Nanobody mutations against a Bacillaceae PH domain-containing protein

The surface this nanobody covers is built mostly from beta strands, with loops and part of a helix also contributing. It belongs to a PH domain-containing protein from Bacillaceae, and it presents a mixture of aromatic, small aliphatic, polar and charged side chains. All structures and outcomes described here are model predictions, and none is an experimental result.

Target sequence: MTNHQRHDNHILAKQEIIIIEQKIEWFEKKQVTYQDFIYLYSNSLKTSGHVYPLNEVFDISYRWSKGQIGFLYIHTTGGVRTFHIQSDPRFFISEFRRTSHL

Starting nanobody sequence: EVQLVESGGGVVQPGGSLRLSCAASGFTVSTSIMYWYRQAAGIERELIAAIGSRGYIYYVDSVKGRFTISRDNSENTMYLQMNSLRAEDTGLYYCARFDDDLFTGTDDTSNFASWGQGTLVTVSS

A model of the two together, with the target as the first chain:
């Protein structure tokens, strides 16, 4: 990744995401969930595992309904990145749109 | 019910221009996330241009400055204006639309897309 943290440490918005993992406990497979976030900065989106420069992100879309696990889609030049969400992403998306100024 | 029909392909000399059309039915072009891909013989499809739901536009470096993506709401049609064509632009050109009803649990954009049939562009010297 290029130099993305030079001047901006301010979080403009965040979106809760859900990490779903399979573990083996007591000789059986279990599905375990963890909370994480996507953070919006002036020039990037960040997760704990990756940084998405905003010049590589051309849209964010979603499929989610109250009371359900849904999807957030980050549309990048390298493909669609899919995240599980349990909360309304519309504020996060609106802040992305303001920041990307398109 | 969703359909995408490409047209406008043809044979052209290097330096020439073509305008491709992607006529859509079953969805609204102006609010959809849509793409142009091309496929040269013996090569995987490559994404060359995309337009987001709010109009953000992406181009791969090899076409930047030469190709222009646009939409016409009254015709429910997406376009690709191709100028300064080169021999390496020869290929089958597809339009596609993001459709998460087709989601299979992979992150590959081609698995999220409804596809047209393609229109052939040949740039011959």
């Amino acid at each position: 990744m290029t130099n993305h943290q030079r001047h901006d440490n301010h979080i403009l918005a965040k979106q809760e995401i859900i990490i779903i993992e399979q573990k083996i406990e007591w000789f059986e497979k279990k599905q375990v969930t963890y909370q994480d976030f996507i953070y919006l900065y002036s020039n990037s989106l960040k997760t704990s595992g990756h940084v998405y420069p905003l010049n590589e992100v051309f849209d964010i879309s979603y499929r989610w309904s109250k009371g359900q696990i849904g999807f957030l889609y980050i549309h990048t030049t390298g493909g669609v990145r899919t995240f599980h969400i349990q909360s309304d992403p519309r504020f996060f998306i609106s802040e992305f749109r303001r920041t990307s100024h398109l | 019910e969703v359909q995408l029909v490409e047209s406008g392909g043809g044979v052209v000399q290097p330096g020439g221009s073509l305008r491709l059309s992607c006529a859509a039915s079953g969805f609204t072009v102006s609010t959809s996330i849509m793409y142009w891909y091309r496929q040269a013989a013996g090569i995987e499809r490559e994404l060359i241009a995309a337009i987001g739901s709010r109009g953000y536009i992406y181009y791969v470096d090899s076409v930047k400055g030469r190709f222009t993506i646009s939409r016409d709401n009254s015709e429910n049609t997406m376009y690709l204006q191709m100028n300064s064509l080169r021999a390496e632009d020869t290929g089958l050109y597809y339009c596609a639309r993001f459709d998460d009803d087709l989601f299979t649990g992979t992150d590959d954009t081609s698995n999220f897309a409804s596809w047209g049939q393609g229109t052939l562009v040949t740039v011959s010297s």

Residues are numbered sequentially along each chain, without an antibody numbering scheme. Every mutation is in the binder, and each variant is made from and compared with the parent, meaning the best design so far.

1. D101E lengthens an acidic side chain in CDR3, where Asp101 forms a salt bridge with target Arg63. The prediction flags this variant as probably indistinguishable from the parent. Glu101 only grazes the arginine, which suggests that a close salt bridge is dispensable here, at least while the negative charge remains. The parent keeps Asp101.

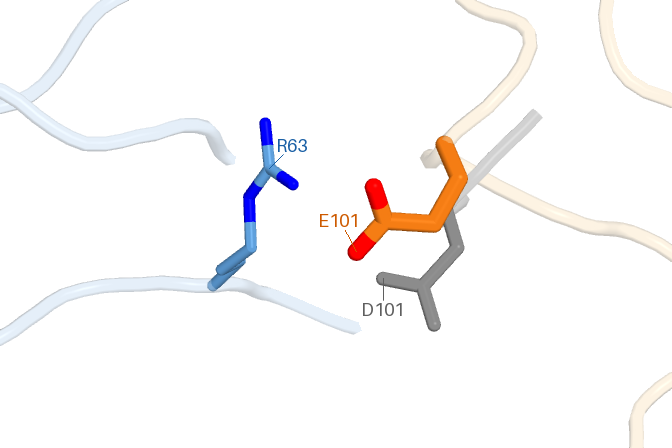
D101E beside target Arg63, with the old side chain in gray, the new one in orange and the target in blue. Here and below, any dashes link polar atoms that lie close in one sampled model; the discussion ignores those that don't recur across predictions.

2. F98N puts a small amide in place of Phe98, a CDR3 ring that rests against target Tyr73, His75 and Val80. Relative to the parent, the predicted binding outcome is a large loss. The variant cannot be placed on the target with confidence and is set aside. A likely reason is that asparagine cannot cover these three strand residues as a broad, flat ring does.

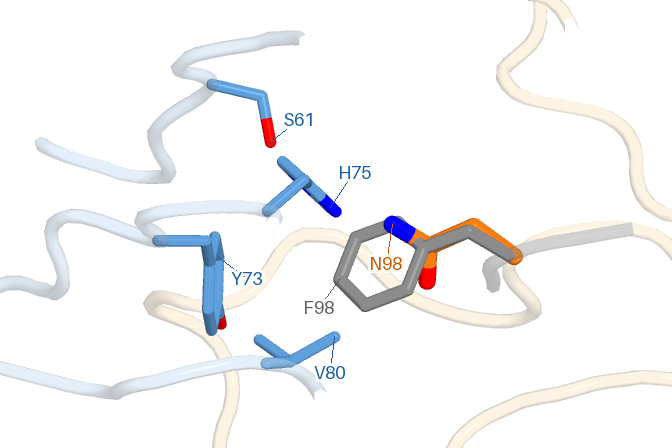
F98N laid onto the parent's pose, with target Ser61, Tyr73, His75 and Val80.

3. F103Y adds a hydroxyl to Phe103 of CDR3, which lies against target Thr82. The mutation makes modelled binding no different. Tyr103 keeps that contact and also reaches target Phe71, so the site seems to accept either ring without rewarding the hydroxyl. Phe103 stays.

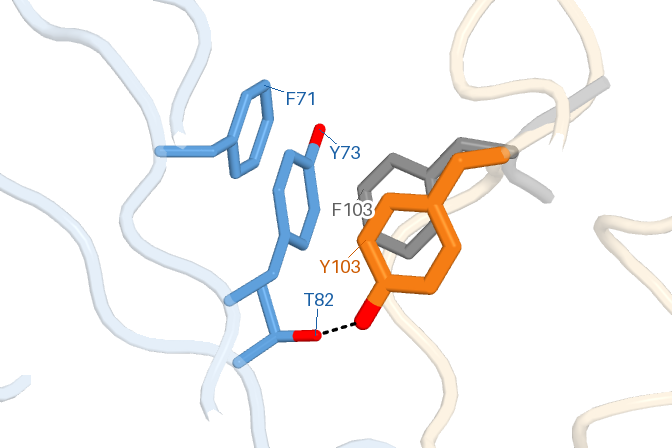
F103Y with target Phe71, Tyr73 and Thr82.

4. F98T replaces the Phe98 ring, and its packing against target Tyr73, His75 and Val80, with a short, branched side chain. Computationally, this binder compares very unfavorably with the parent. No reliable bound arrangement emerges, and the mutation is dropped. Threonine offers a methyl group, but presumably far too little surface to stand in for the ring.

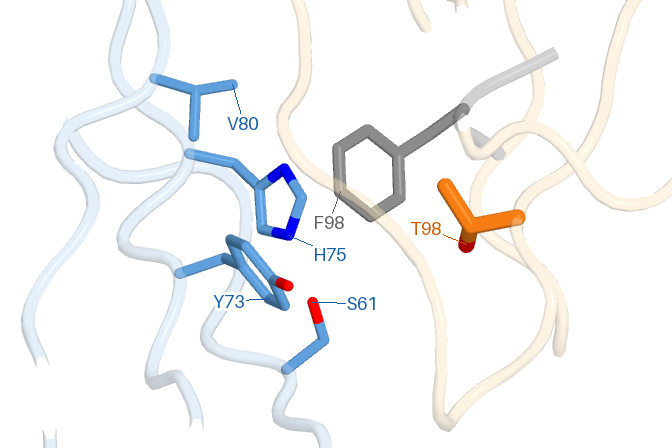
F98T with target Ser61, Tyr73, His75 and Val80.

5. S53Q changes Ser53 in CDR2, which hydrogen-bonds to target Asp59 through both its backbone and its side chain. The mutation is predicted to leave affinity about where it was. Gln53 retains only the backbone bond, implying that the serine hydroxyl contributes little, perhaps because water can satisfy these polar groups just as well. The parent is unchanged.

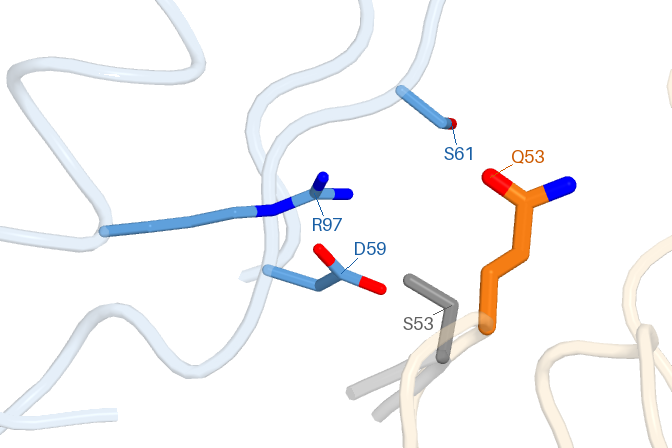
S53Q with target Asp59, Ser61 and Arg97.

6. F98I substitutes an aliphatic side chain where Phe98 meets target Tyr73, His75 and Val80. It is flagged in the prediction as probably far looser than the parent. With no trustworthy pose there are no new contacts to inspect, but hydrophobicity alone appears insufficient. Isoleucine branches near the backbone and lacks a flat aromatic face. Phe98 is retained.

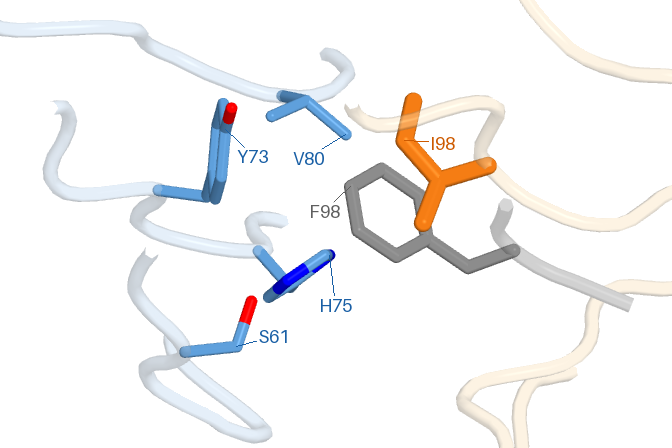
F98I with target Ser61, Tyr73, His75 and Val80.

7. D107G removes the side chain of Asp107, a CDR3 residue with no persistent target contact. Against the parent, the computed binding outcome is a wash. Gly107 gains a backbone-to-backbone hydrogen bond with target Val80, but the cost of ordering a more flexible loop may cancel the benefit. The mutation is not carried forward.

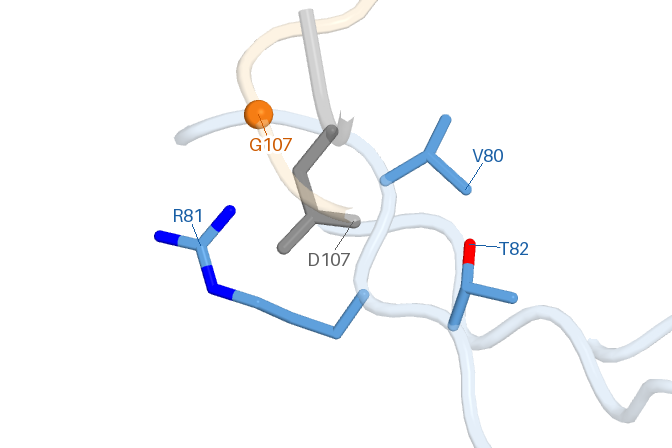
D107G with target Val80, Arg81 and Thr82.

8. D100P alters Asp100 in CDR3, which forms a salt bridge with target Arg63 and both hydrogen-bonds to and leans on target Tyr73. The mutation makes predicted binding weaker. Pro100 still touches both residues, yet it supplies neither the charge nor the hydrogen bond. Those polar interactions probably matter, although proline may also strain the loop. Asp100 stays.

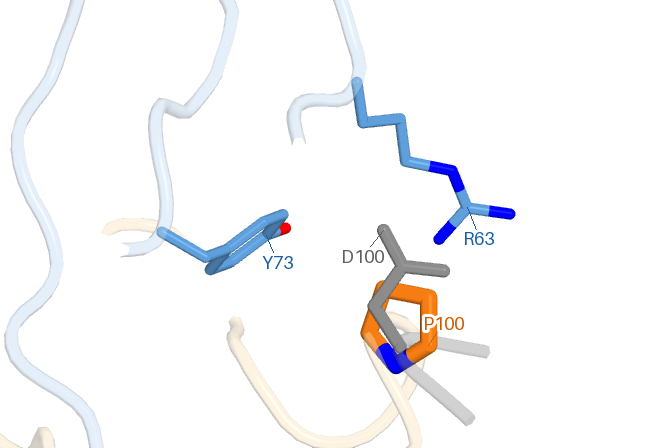
D100P with target Arg63 and Tyr73.

9. G52T adds a side chain in CDR2, where Gly52 only brushes target Phe58 and Asp59. Computationally, this binder compares favorably with the parent. Thr52 sits against target Asp59, while binder Ile33 loses its contact with that aspartate and binder Ser53 loses both hydrogen bonds to it. Filling the space, or stiffening the loop, may be worth more than the interactions given up. This variant becomes the parent.

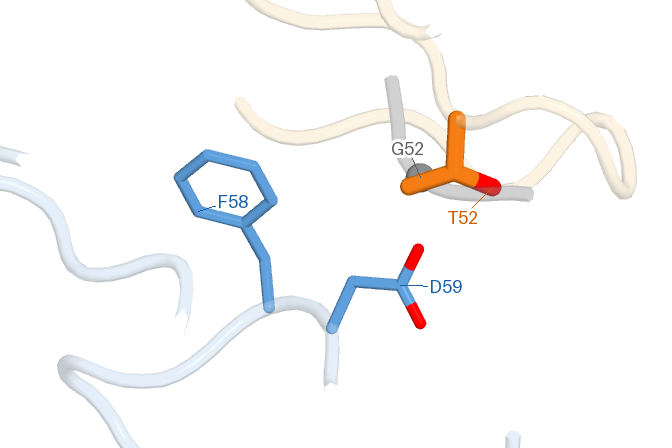
G52T with target Phe58 and Asp59.

10. F112M exchanges a rigid ring for a flexible thioether in CDR3, where Phe112 of the current parent contacts target Val80 and Thr82. The mutation boosts predicted affinity for the target. Met112 lies against target Tyr73 instead, suggesting that a nonpolar chain able to bend finds a better fit on these strands. F112M joins G52T in the parent.

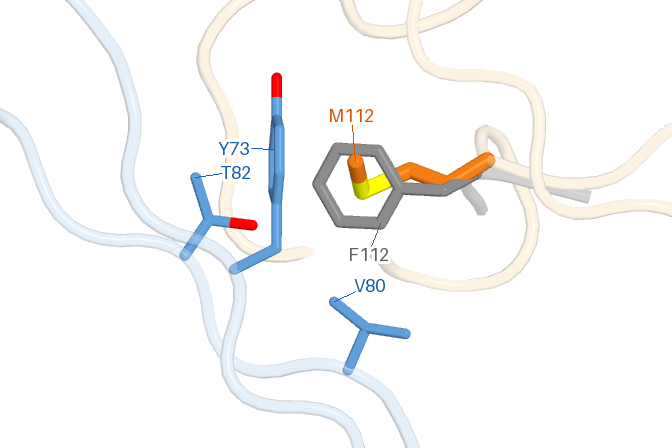
F112M with target Tyr73, Val80 and Thr82.

11. T109R introduces a long, positively charged side chain at Thr109 of CDR3, which in this parent only skims target Val80. The prediction flags it as probably on a par with the parent. Arg109 finds no lasting partner on the target and may simply face solvent, where a charge costs little. Thr109 is kept.

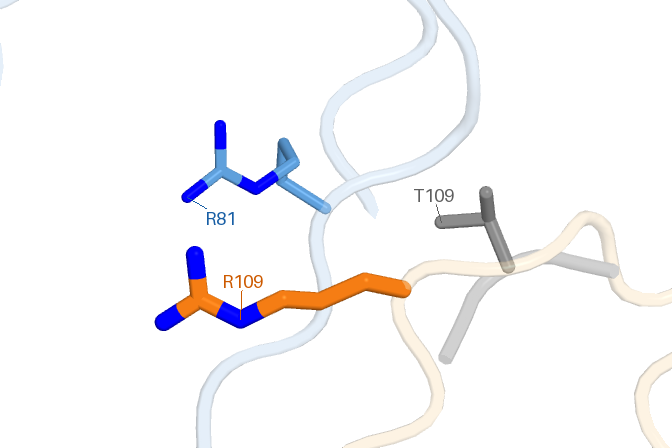
T109R near target Arg81, with the parent laid onto the variant's pose.

12. F98L places leucine where Phe98 covers target Tyr73, His75 and Val80. The expected binding outcome, compared with the parent, is a large loss. The model settles on no convincing complex, and the parent stands. Asparagine, threonine, isoleucine and leucine differ in polarity and branching but fare alike, so the simplest inference is that this site needs the size and flat shape of an aromatic ring.

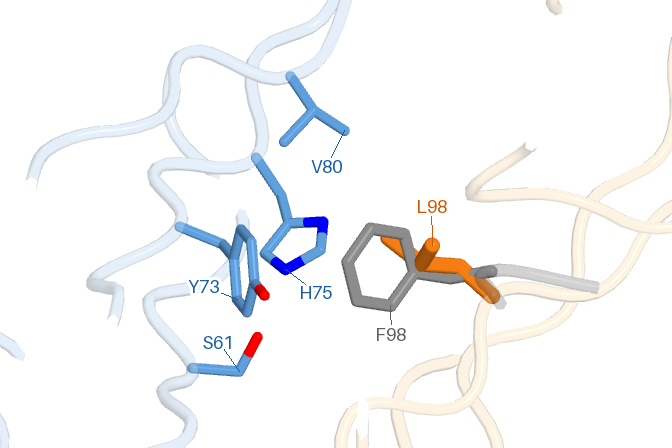
F98L laid onto the parent's pose, with target Ser61, Tyr73, His75 and Val80.

13. R54A truncates Arg54 in CDR2, which lies against target Arg97 and so brings two positive charges close together. The mutation makes computed binding weaker. Ala54 hardly reaches that arginine, and binder Tyr56 shifts onto it from target Leu102. Arginines can pack together despite their charge, and here that packing plausibly outweighs the repulsion, though the tyrosine's shift may also contribute. Arg54 remains.

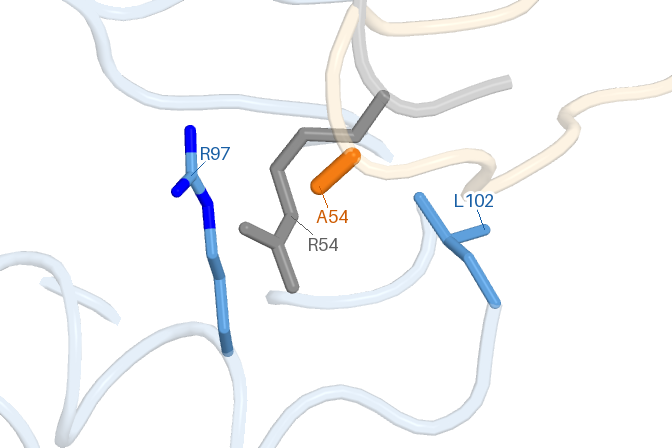
R54A with target Arg97 and Leu102.

14. D101G deletes the side chain with which Asp101 pairs with target Arg63. Computationally, this variant binds less favorably than the parent and is not kept. Gly101 makes only marginal contact with the arginine, but so does the tolerated glutamate, so the missing salt bridge cannot be the whole explanation. A nearby negative charge may help even without close pairing, or glycine may leave CDR3 too mobile.

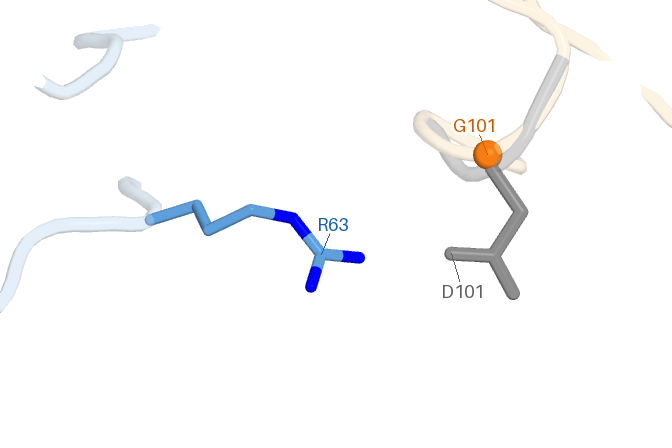
D101G with target Arg63.

15. Y56N puts a small amide in place of Tyr56, a CDR2 residue that in this parent rests on target Leu102. The mutation is predicted to raise affinity for the target. Asn56 touches the same leucine, so the contacts do not explain the gain, although the large ring appears unnecessary. Y56N is carried into the parent.

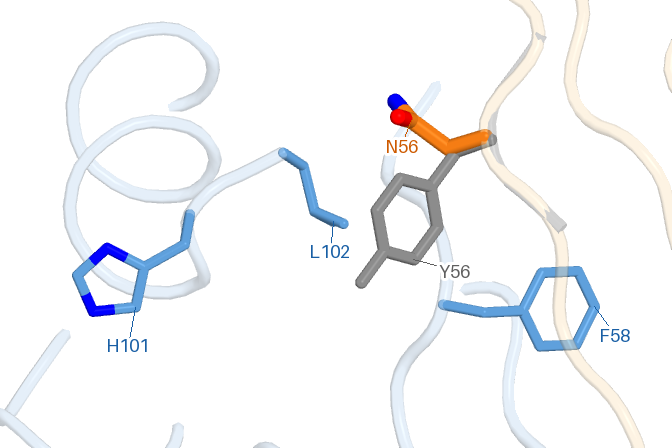
Y56N with target Phe58, His101 and Leu102.

16. Y35G strips the ring from Tyr35 in CDR1, which presses against target Phe58. The prediction flags this variant as probably much looser than the parent. No dependable pose is found. Glycine likely leaves a gap beside the target's ring and may also unsettle the nanobody's own structure. Tyr35 stays.

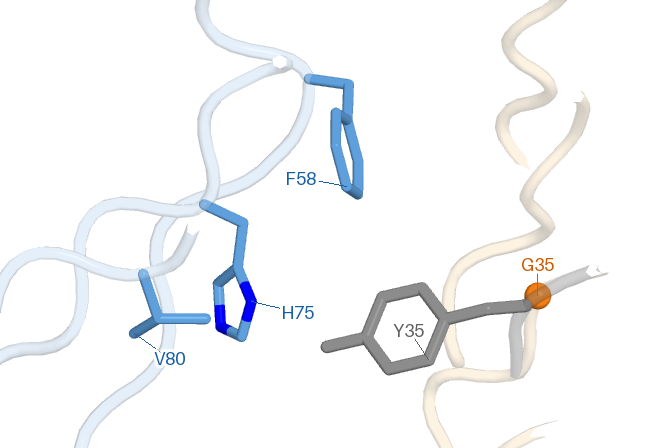
Y35G laid onto the parent's pose, with target Phe58, His75 and Val80.

The best design of the series carries G52T/Y56N/F112M. It is predicted to bind far better than the starting nanobody, and its interface is modelled with moderate confidence.

Final nanobody sequence: EVQLVESGGGVVQPGGSLRLSCAASGFTVSTSIMYWYRQAAGIERELIAAITSRGNIYYVDSVKGRFTISRDNSENTMYLQMNSLRAEDTGLYYCARFDDDLFTGTDDTSNMASWGQGTLVTVSS

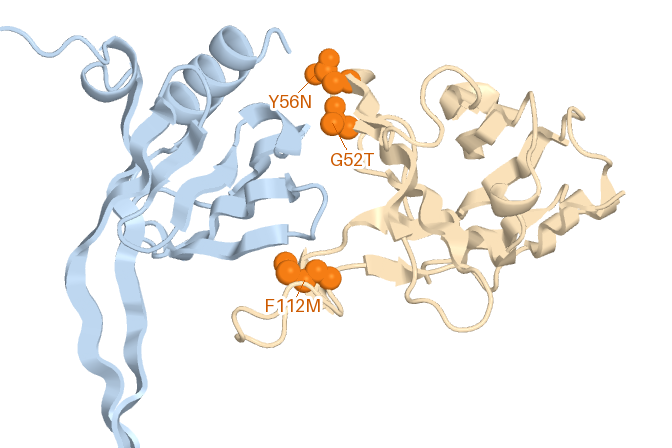
The whole final complex, with the target in pale blue, the binder in pale orange and the side chains of G52T/Y56N/F112M as orange spheres.

Against this target, the predictions favor two aromatic anchors in the binder. Phe98 covers target Tyr73, His75 and Val80. Tyr35 meets target Phe58, which binder Leu47, Ala50 and Tyr58 also contact. Alongside these anchors they favor acidic residues facing target Arg63: aspartate at binder position 100, where it also hydrogen-bonds to target Tyr73, and either aspartate or glutamate at binder position 101.

Elsewhere in the binder, the predictions prefer Thr52 against target Asp59, a flexible Met112 against target Tyr73, a long Arg54 against target Arg97, and asparagine over tyrosine at position 56. Binder positions 53, 103, 107 and 109 each tolerate the one substitution tried, and an added contact at 103 or 107 brings no predicted gain. The predictions argue against proline at 100, glycine at 101 and trimming Arg54 to alanine merely because it faces a like charge. Most strongly, they argue against giving up the ring at binder position 35 or 98.